# Designing a minibinder against Vibrio vulnificus YebE

The target was protein YebE from Vibrio vulnificus.

Target sequence: MAYKVYNDWQGTQPNTGVTEAYNPQDNHHSVLIIKAMIAMAKADGHIDQQEMAQIEQALSEMNADEQVRQLVQQELQKPLDPTDIAKLATSPQQASEIYLASLIIADEQSFMEKAYLQELAKQLQLAPEVIEQLEQQLR

Starting minibinder: QHLREQLFALAALLIELTAEKKKAISVEIEEDEDGNLIVYIYTKDYIRVIIFYFDENGNLHFRPFQEKKPKKQ

This is the structural model for those sequences.
């Protein structure tokens, strides 16, 4: 499903040469979102061998760059550590989006999911008011 | 540019896979007229919608919200 949308998307993106792509560090934010989603899915226990195979097949079908393949493999193999994700946030907006991405993946919160999310919010330095606002977006 | 789009597709895939393991009945992914991706997660009681878009710097963002499930088709 997602790889089909990716292929369609390549045909519709505006192309102004390489000028707008001059900011390669901007991939940092997108990578953080991916890292947050993978980490939360691991905390849920919802990435088993079947899901890993589906992810690898999708990466193959989109002809994913080696950087994307390595990102996925490294994050899947890492120990679960919310501090590792939170350290990479560079703004309050980014911290909020990391937490929101984690909430989307968690959806239903077991004890492990709640513990992971609480530590993640702490390490992201999110105020309780912000946490409540983010959780309300899902309700 | 090419890398950003792959990361975007990967984010949508991760949401799809985890939703299917939990309580989703189905997942739909659409592209709107502005090039945003919209992920619909259909559950028994509600529809969760996630809009993915690029900002002016090419960074991927998303905004989730929940819609009440239609009572008729």
């Amino acid at each position: 499903m997602a790889y089909k949308v990716y292929n369609d998307w390549q045909g519709t993106q505006p192309n102004t040469g390489v000028t707008e792509a001059y900011n390669p560090q901007d991939n940092h934010h997108s990578v953080l979102i991916i890292k947050a989603m993978i980490a939360m899915a691991k905390a849920d226990g919802h990435i088993d061998q079947q899901e890993m195979a589906q992810i690898e097949q999708a990466l193959s079908e989109m002809n994913a760059d080696e950087q994307v393949r390595q990102l996925v493999q490294q994050e899947l193999q890492k120990p679960l550590d919310p501090t590792d994700i939170a350290k990479l946030a560079t703004s309050p907006q980014q911290a909020s989006e990391i937490y929101l991405a984690s909430l989307i993946i968690a959806d239903e919160q077991s004890f492990m999911e709640k513990a992971y999310l609480q530590e993640l919010a702490k390490q992201l330095q999110l105020a309780p008011e912000v946490i409540e606002q983010l959780e309300q977006q899902l309700r | 540019q090419h890398l950003r789009e792959q990361l975007f597709a990967l984010a949508a895939l991760l949401i799809e896979l985890t939703a299917e393991k939990k309580k989703a009945i189905s997942v739909e992914i659409e592209e709107d007229e502005d090039g945003n991706l919209i992920v619909y997660i259909y559950t028994k009681d509600y529809i969760r919608v996630i809009i993915f878009y690029f900002d002016e710097n090419g960074n991927l963002h998303f905004r989730p919200f929940q819609e009440k499930k239609p009572k008729k088709q």

Every structure and outcome here was computed, so the verdicts reflect predictions rather than measured affinities.

## The binder's helix and flanking strands

The first candidate put lysine in place of the binder's Ala11, tyrosine in place of Lys21 and valine in place of Leu60. It ranked far worse than its parent, the starting design, with no reliable binding arrangement. Ala11 had rested against the target's Met37, a greasy spot for a charge, and tyrosine could not reproduce Lys21's salt bridges to target Asp48 and Glu51.

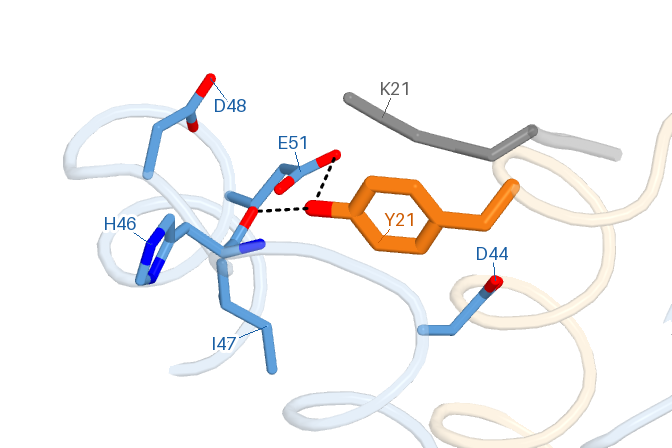
Tyrosine in place of Lys21 near target Asp48 and Glu51, with the old side chain gray, the new one orange and target residues blue. Only one of the repeated predictions is pictured each time, with dashes for its possible hydrogen bonds; the text goes by what most predictions agree on, which may be fewer bonds.

Glutamine in place of Leu3, valine in place of Ala12 and tyrosine in place of Arg48 were expected to hurt. The binder shifted, and none of the new residues held a steady contact. Leu3's packing against target Asn27 disappeared, as did Arg48's salt bridge to target Asp107.

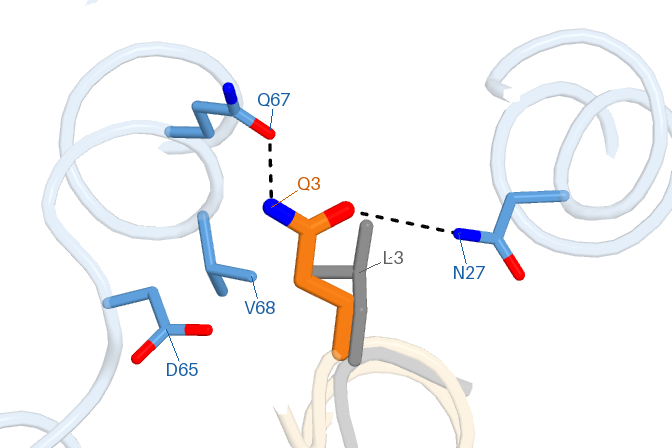
Glutamine in place of Leu3, beside target Asn27, Gln67 and Val68.

With tyrosine in place of Arg4, tryptophan in place of Leu10 and methionine in place of Leu37, the design ranked far worse. Its placement became uncertain. Leu10 had nestled against the target's Ile34 and Val72, where tryptophan may be too bulky.

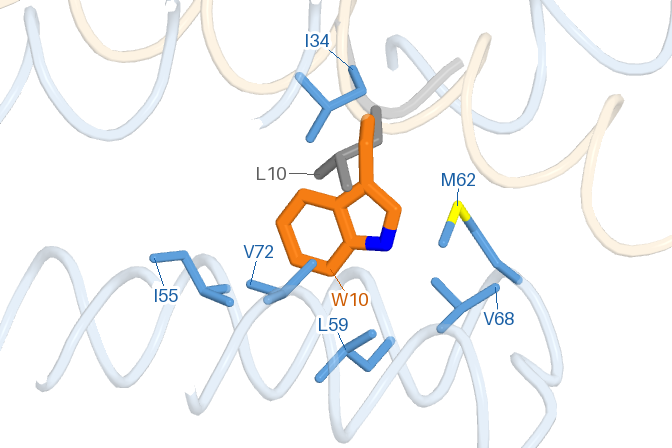
Tryptophan in place of Leu10, among target Ile34, Met62, Val68 and Val72.

Leucine in place of Phe8, aspartate in place of Gly35 and tryptophan in place of Ile50 were predicted to be neutral. Positions 8 and 35 let go of the target's Trp9, while Trp50 kept target Ile104 and reached Leu138. Either the changes offset one another or Trp9 mattered little.

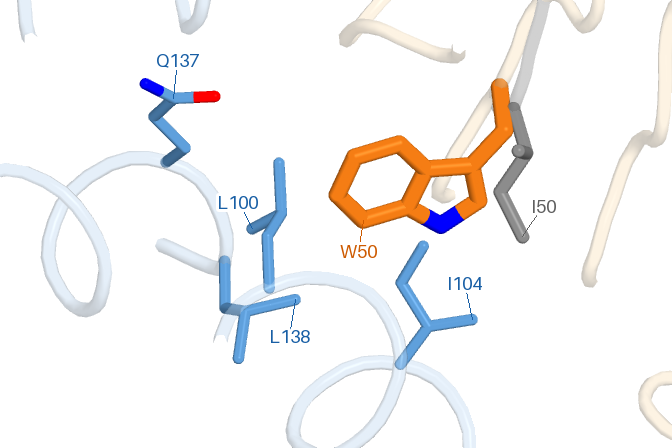
Tryptophan in place of Ile50, near target Ile104 and Leu138.

Next came methionine in place of Leu3, histidine in place of Leu13 and valine in place of Thr18, which were predicted to be tolerated. In a shifted pose, Met3 added target Gln67 and Val68, His13 traded target Ala2 and Ile55 for Ala58, and Val18 stayed against target Ile105. With no net gain, the starting design remained the parent.

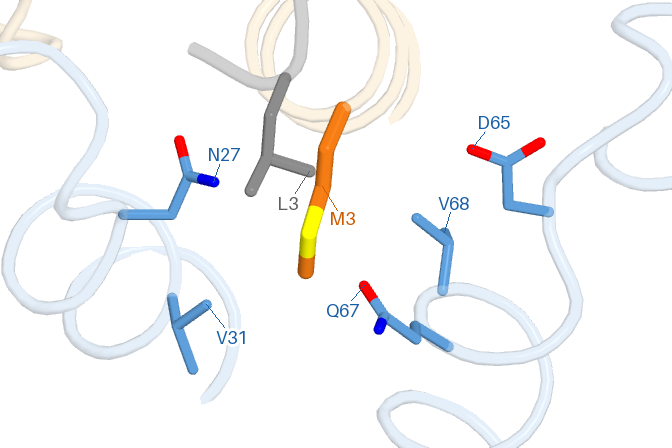
Methionine in place of Leu3, beside target Asn27, Gln67 and Val68.

## The middle and far end of the helix

Asparagine in place of Ala9, glutamine in place of Leu14 and arginine in place of Lys23 ranked worse. Arg23 preserved a salt bridge to target Glu108, but Asn9 lost target Tyr6. Gln14 left target Ile38 for Met37 and a hydrogen bond to Glu51, possibly a poor trade on a largely hydrophobic surface.

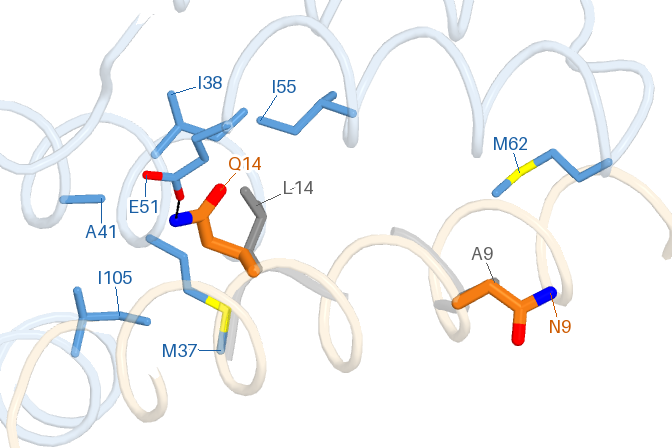
Glutamine in place of Leu14 and asparagine in place of Ala9, with target Met37, Ile38, Glu51 and Met62.

A candidate with asparagine in place of both Arg4 and Lys22, plus isoleucine in place of Gly35, ranked about level with the parent. Asn22 gave up salt bridges to target Asp44 and Glu113 but hydrogen-bonded to His46. Asn4 gained a hydrogen bond to target Ser30, perhaps compensating, while position 35 again released target Trp9.

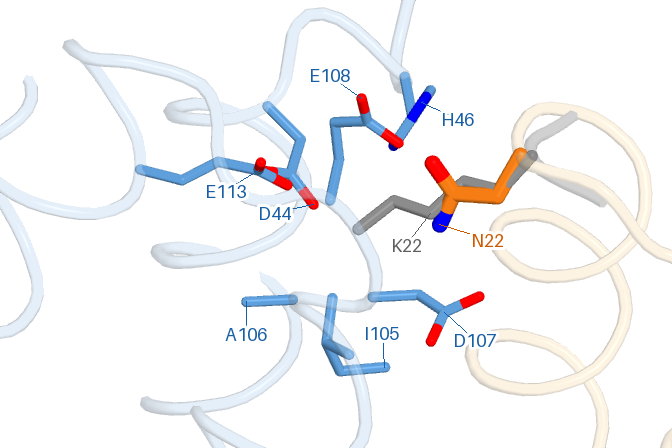
Asparagine in place of Lys22, near target Asp44, His46, Asp107 and Glu113.

Serine in place of Leu10, threonine in place of Ile15 and phenylalanine in place of Lys21 were predicted to be highly damaging. No dependable complex emerged. The first two shrank hydrophobic side chains that had covered the target's Ile34, Val72, Met37 and Ile104, and the third removed a charge facing its acidic residues.

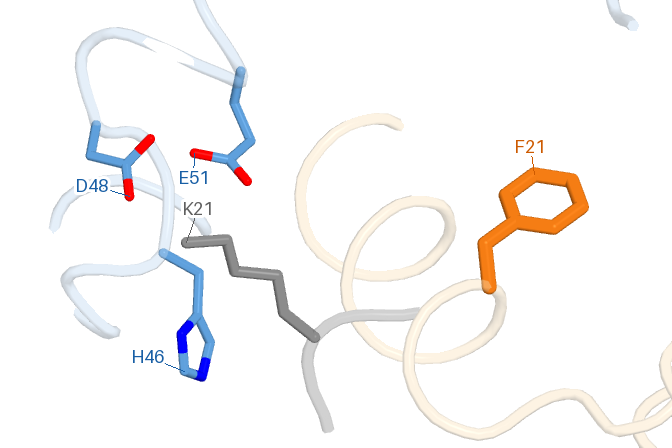
Phenylalanine in place of Lys21, laid onto the parent's pose beside target His46, Asp48 and Glu51.

## The helix's first turns and their neighbors

Phenylalanine in place of Leu10, leucine in place of Lys23 and arginine in place of Phe65 ranked far worse, leaving the docking unresolved. Phe65 had only grazed the target, so likelier causes were a rigid ring beside target Ile34 or the removal of Lys23's salt bridge to target Glu108.

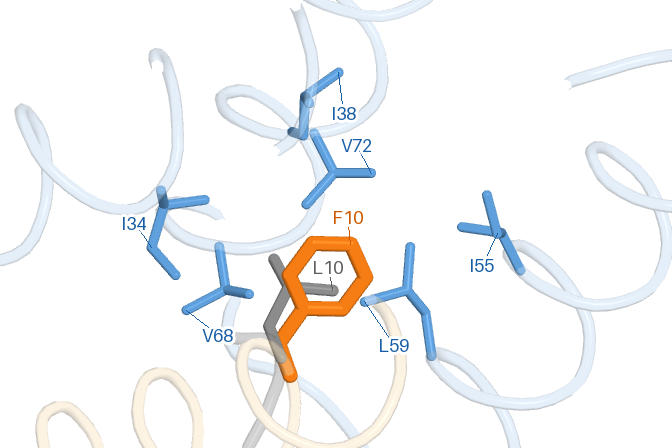
Phenylalanine in place of Leu10, among target Ile34, Leu59 and Val72.

Phenylalanine in place of Leu10 returned alongside isoleucine in place of Leu7 and lysine in place of Leu14, and was expected to hurt badly in this combination. The binder found no convincing position. All three leucines had lain along the target's Ile34 and Ile38, where burying a lysine would probably be costly.

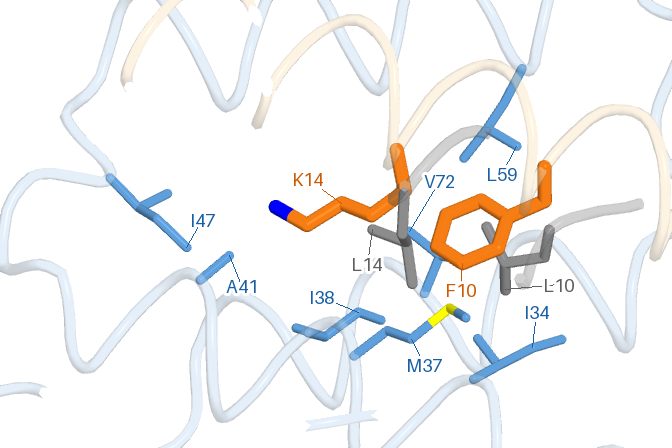
Phenylalanine in place of Leu10 and lysine in place of Leu14, near target Ile34, Met37 and Ile38.

Methionine in place of Leu10, aspartate in place of Ile29 and tyrosine in place of Phe52 were predicted to be strongly deleterious. Again the complex was ill-defined. Methionine is a mild substitution, so this site may need leucine's shape. Alternatively, aspartate may have disrupted the strand where Ile29 had touched target Val5.

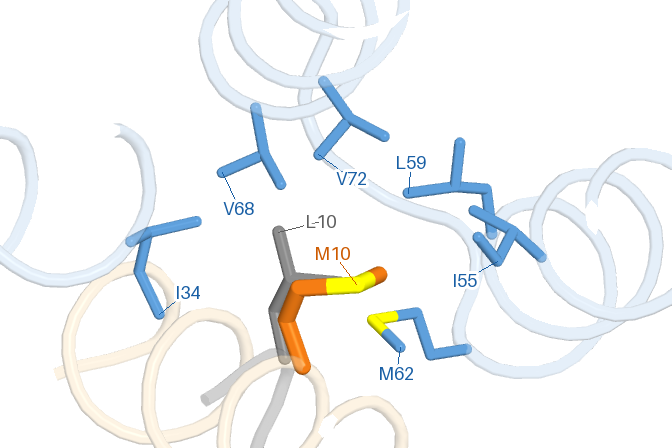
Methionine in place of Leu10, among target Ile34, Met62 and Val72.

The design also ranked far worse with lysine in place of Glu5, leucine in place of Gln6 and alanine in place of Ile50. No trustworthy pose remained to inspect. Leucine could not supply Gln6's side-chain hydrogen bonding near the target's Asp65 backbone, and alanine was probably too short to cover target Ile104.

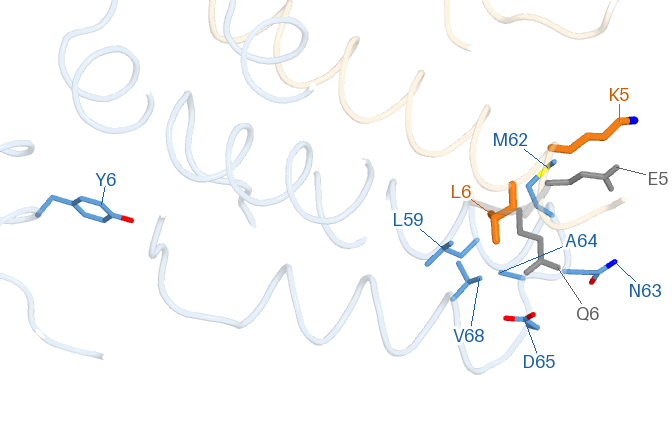
Leucine in place of Gln6 and lysine in place of Glu5, near target Tyr6, Met62 and Asp65.

## Around target Ile55 and His29

Histidine in place of Leu13, isoleucine in place of Leu17 and alanine in place of Leu60 ranked better, making this candidate the new parent. The binder shifted: His13 met target Ala58, Ile17 added target Glu51 to Gln54 and Ile55, and Leu14 gained target Met37. Ala60 only brushed target His29 and Ser30. His13 had already appeared in a neutral candidate, so Ile17 was a plausible contributor, though it was not isolated.

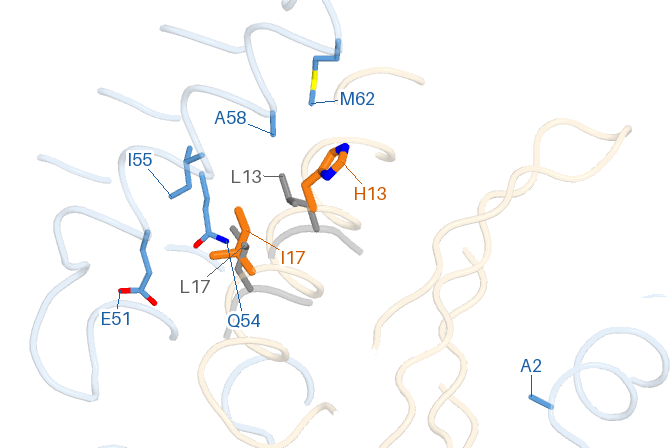
Isoleucine in place of Leu17 and histidine in place of Leu13, with target Glu51, Gln54, Ile55 and Ala58.

On that parent, valine in place of His13, arginine in place of Asn59 and leucine in place of Ala60 were predicted to be beneficial, and all were carried forward. Val13 touched both target Ile55 and Ala58, while Arg59 formed a salt bridge to target Asp26. The restored Leu60 regained backbone hydrogen bonds to target His29 and Ser30 and leaned on Ile33, apparently securing the strand.

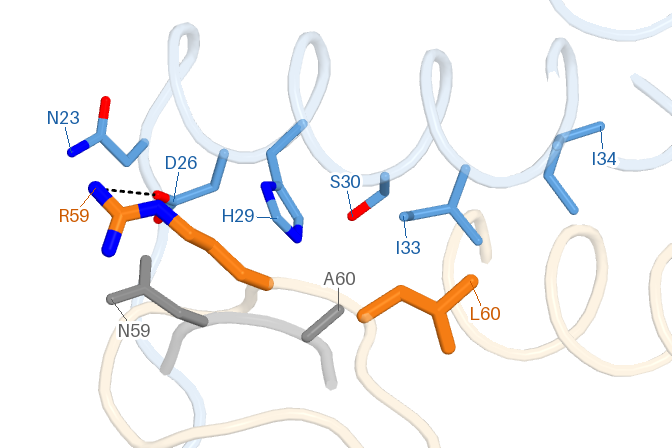
Leucine in place of Ala60 and arginine in place of Asn59, near target Asp26, His29, Ser30 and Ile33.

## The target's acidic rim

Methionine in place of Ala9, isoleucine in place of Tyr46 and lysine in place of Pro64 were expected to hurt severely. Met9 still touched target Met62, but Ile46 lost the hydrogen bond to target Asp107. Lys64 paired with that aspartate while abandoning target Leu100, suggesting that a new salt bridge need not repay lost packing.

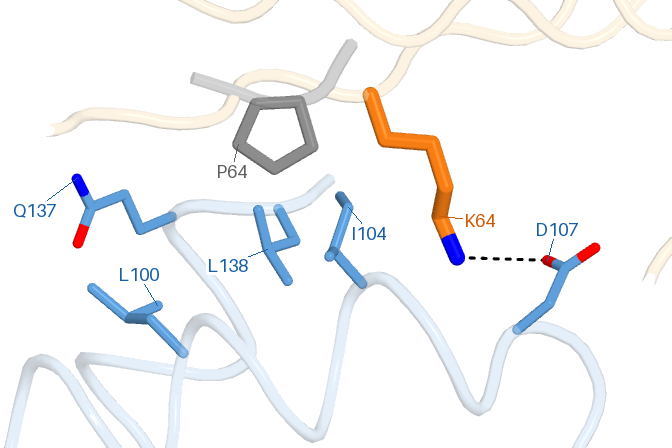
Lysine in place of Pro64, near target Leu100, Ile104, Asp107 and Leu138.

Serine in place of Arg48, lysine in place of Glu56 and glutamine in place of Arg59 ranked far worse. Position 56 stayed peripheral, but the salt bridges from the two arginines to target Asp107 and Asp26 vanished. Both candidates that replaced Arg48 had now fallen behind, hinting at its importance.

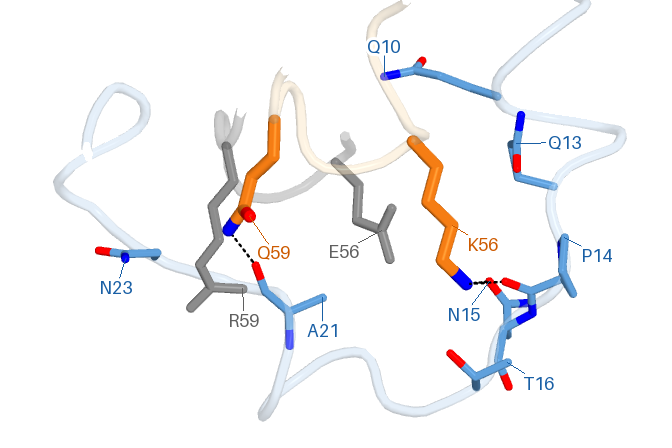
Glutamine in place of Arg59 and lysine in place of Glu56, with target Asn15, Thr16 and Asn23.

Arginine in place of both His2 and Lys21, with lysine in place of His61, was predicted to be advantageous and was kept. Arg2 reached the backbone of target Asn63, where histidine had made no lasting contact. Arg21 retained the salt bridge to target Glu51 and moved its backbone partner from target His46 to Ala41. Lys61 turned a hydrogen bond with target Glu97 into a salt bridge. Any of the three could have contributed.

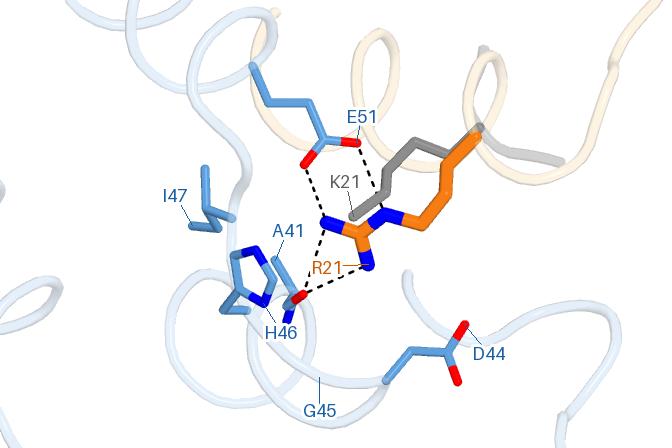
Arginine in place of Lys21, near target Ala41, His46 and Glu51.

## The whole interface

That last candidate was the best overall, ranking far better than the start with a confidently predicted interface. It carried Arg2, Val13, Ile17, Arg21, Arg59 and Lys61.

Final minibinder: QRLREQLFALAAVLIEITAERKKAISVEIEEDEDGNLIVYIYTKDYIRVIIFYFDENGRLKFRPFQEKKPKKQ

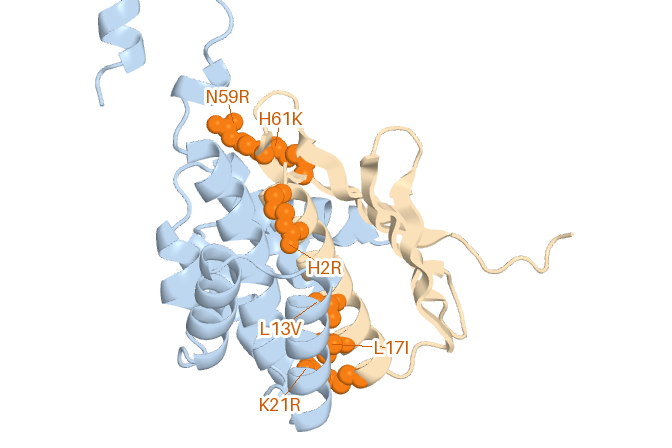
The final complex, with the target pale blue, the binder pale orange and side chains that differ from the start as orange spheres.

The predictions favor a hydrophobic center, although mutations always came in threes and individual roles are inferred. On the binder's helix, Leu10 and Leu14 cover the target's Ile34, Met37, Ile38 and Val72, while branched Val13 and Ile17 suit the surface around its Ala58 and Ile55. On the strands, Ile50, Leu60, Phe62 and Pro64 cover target Ile33, Leu100 and Ile104.

Around that center, they favor positive side chains facing target acids: Arg21 to Glu51, Arg48 to Asp107, Arg59 to Asp26 and Lys61 to Glu97. Binder Gln6 and Tyr46 add hydrogen bonds to target Asp65 and Asp107.

They argue against replacing the binder's Leu10 or Arg48, putting polar or charged residues at positions 11, 14 and 15, or placing aromatics at 21. Contacts with the target's Trp9 appeared dispensable.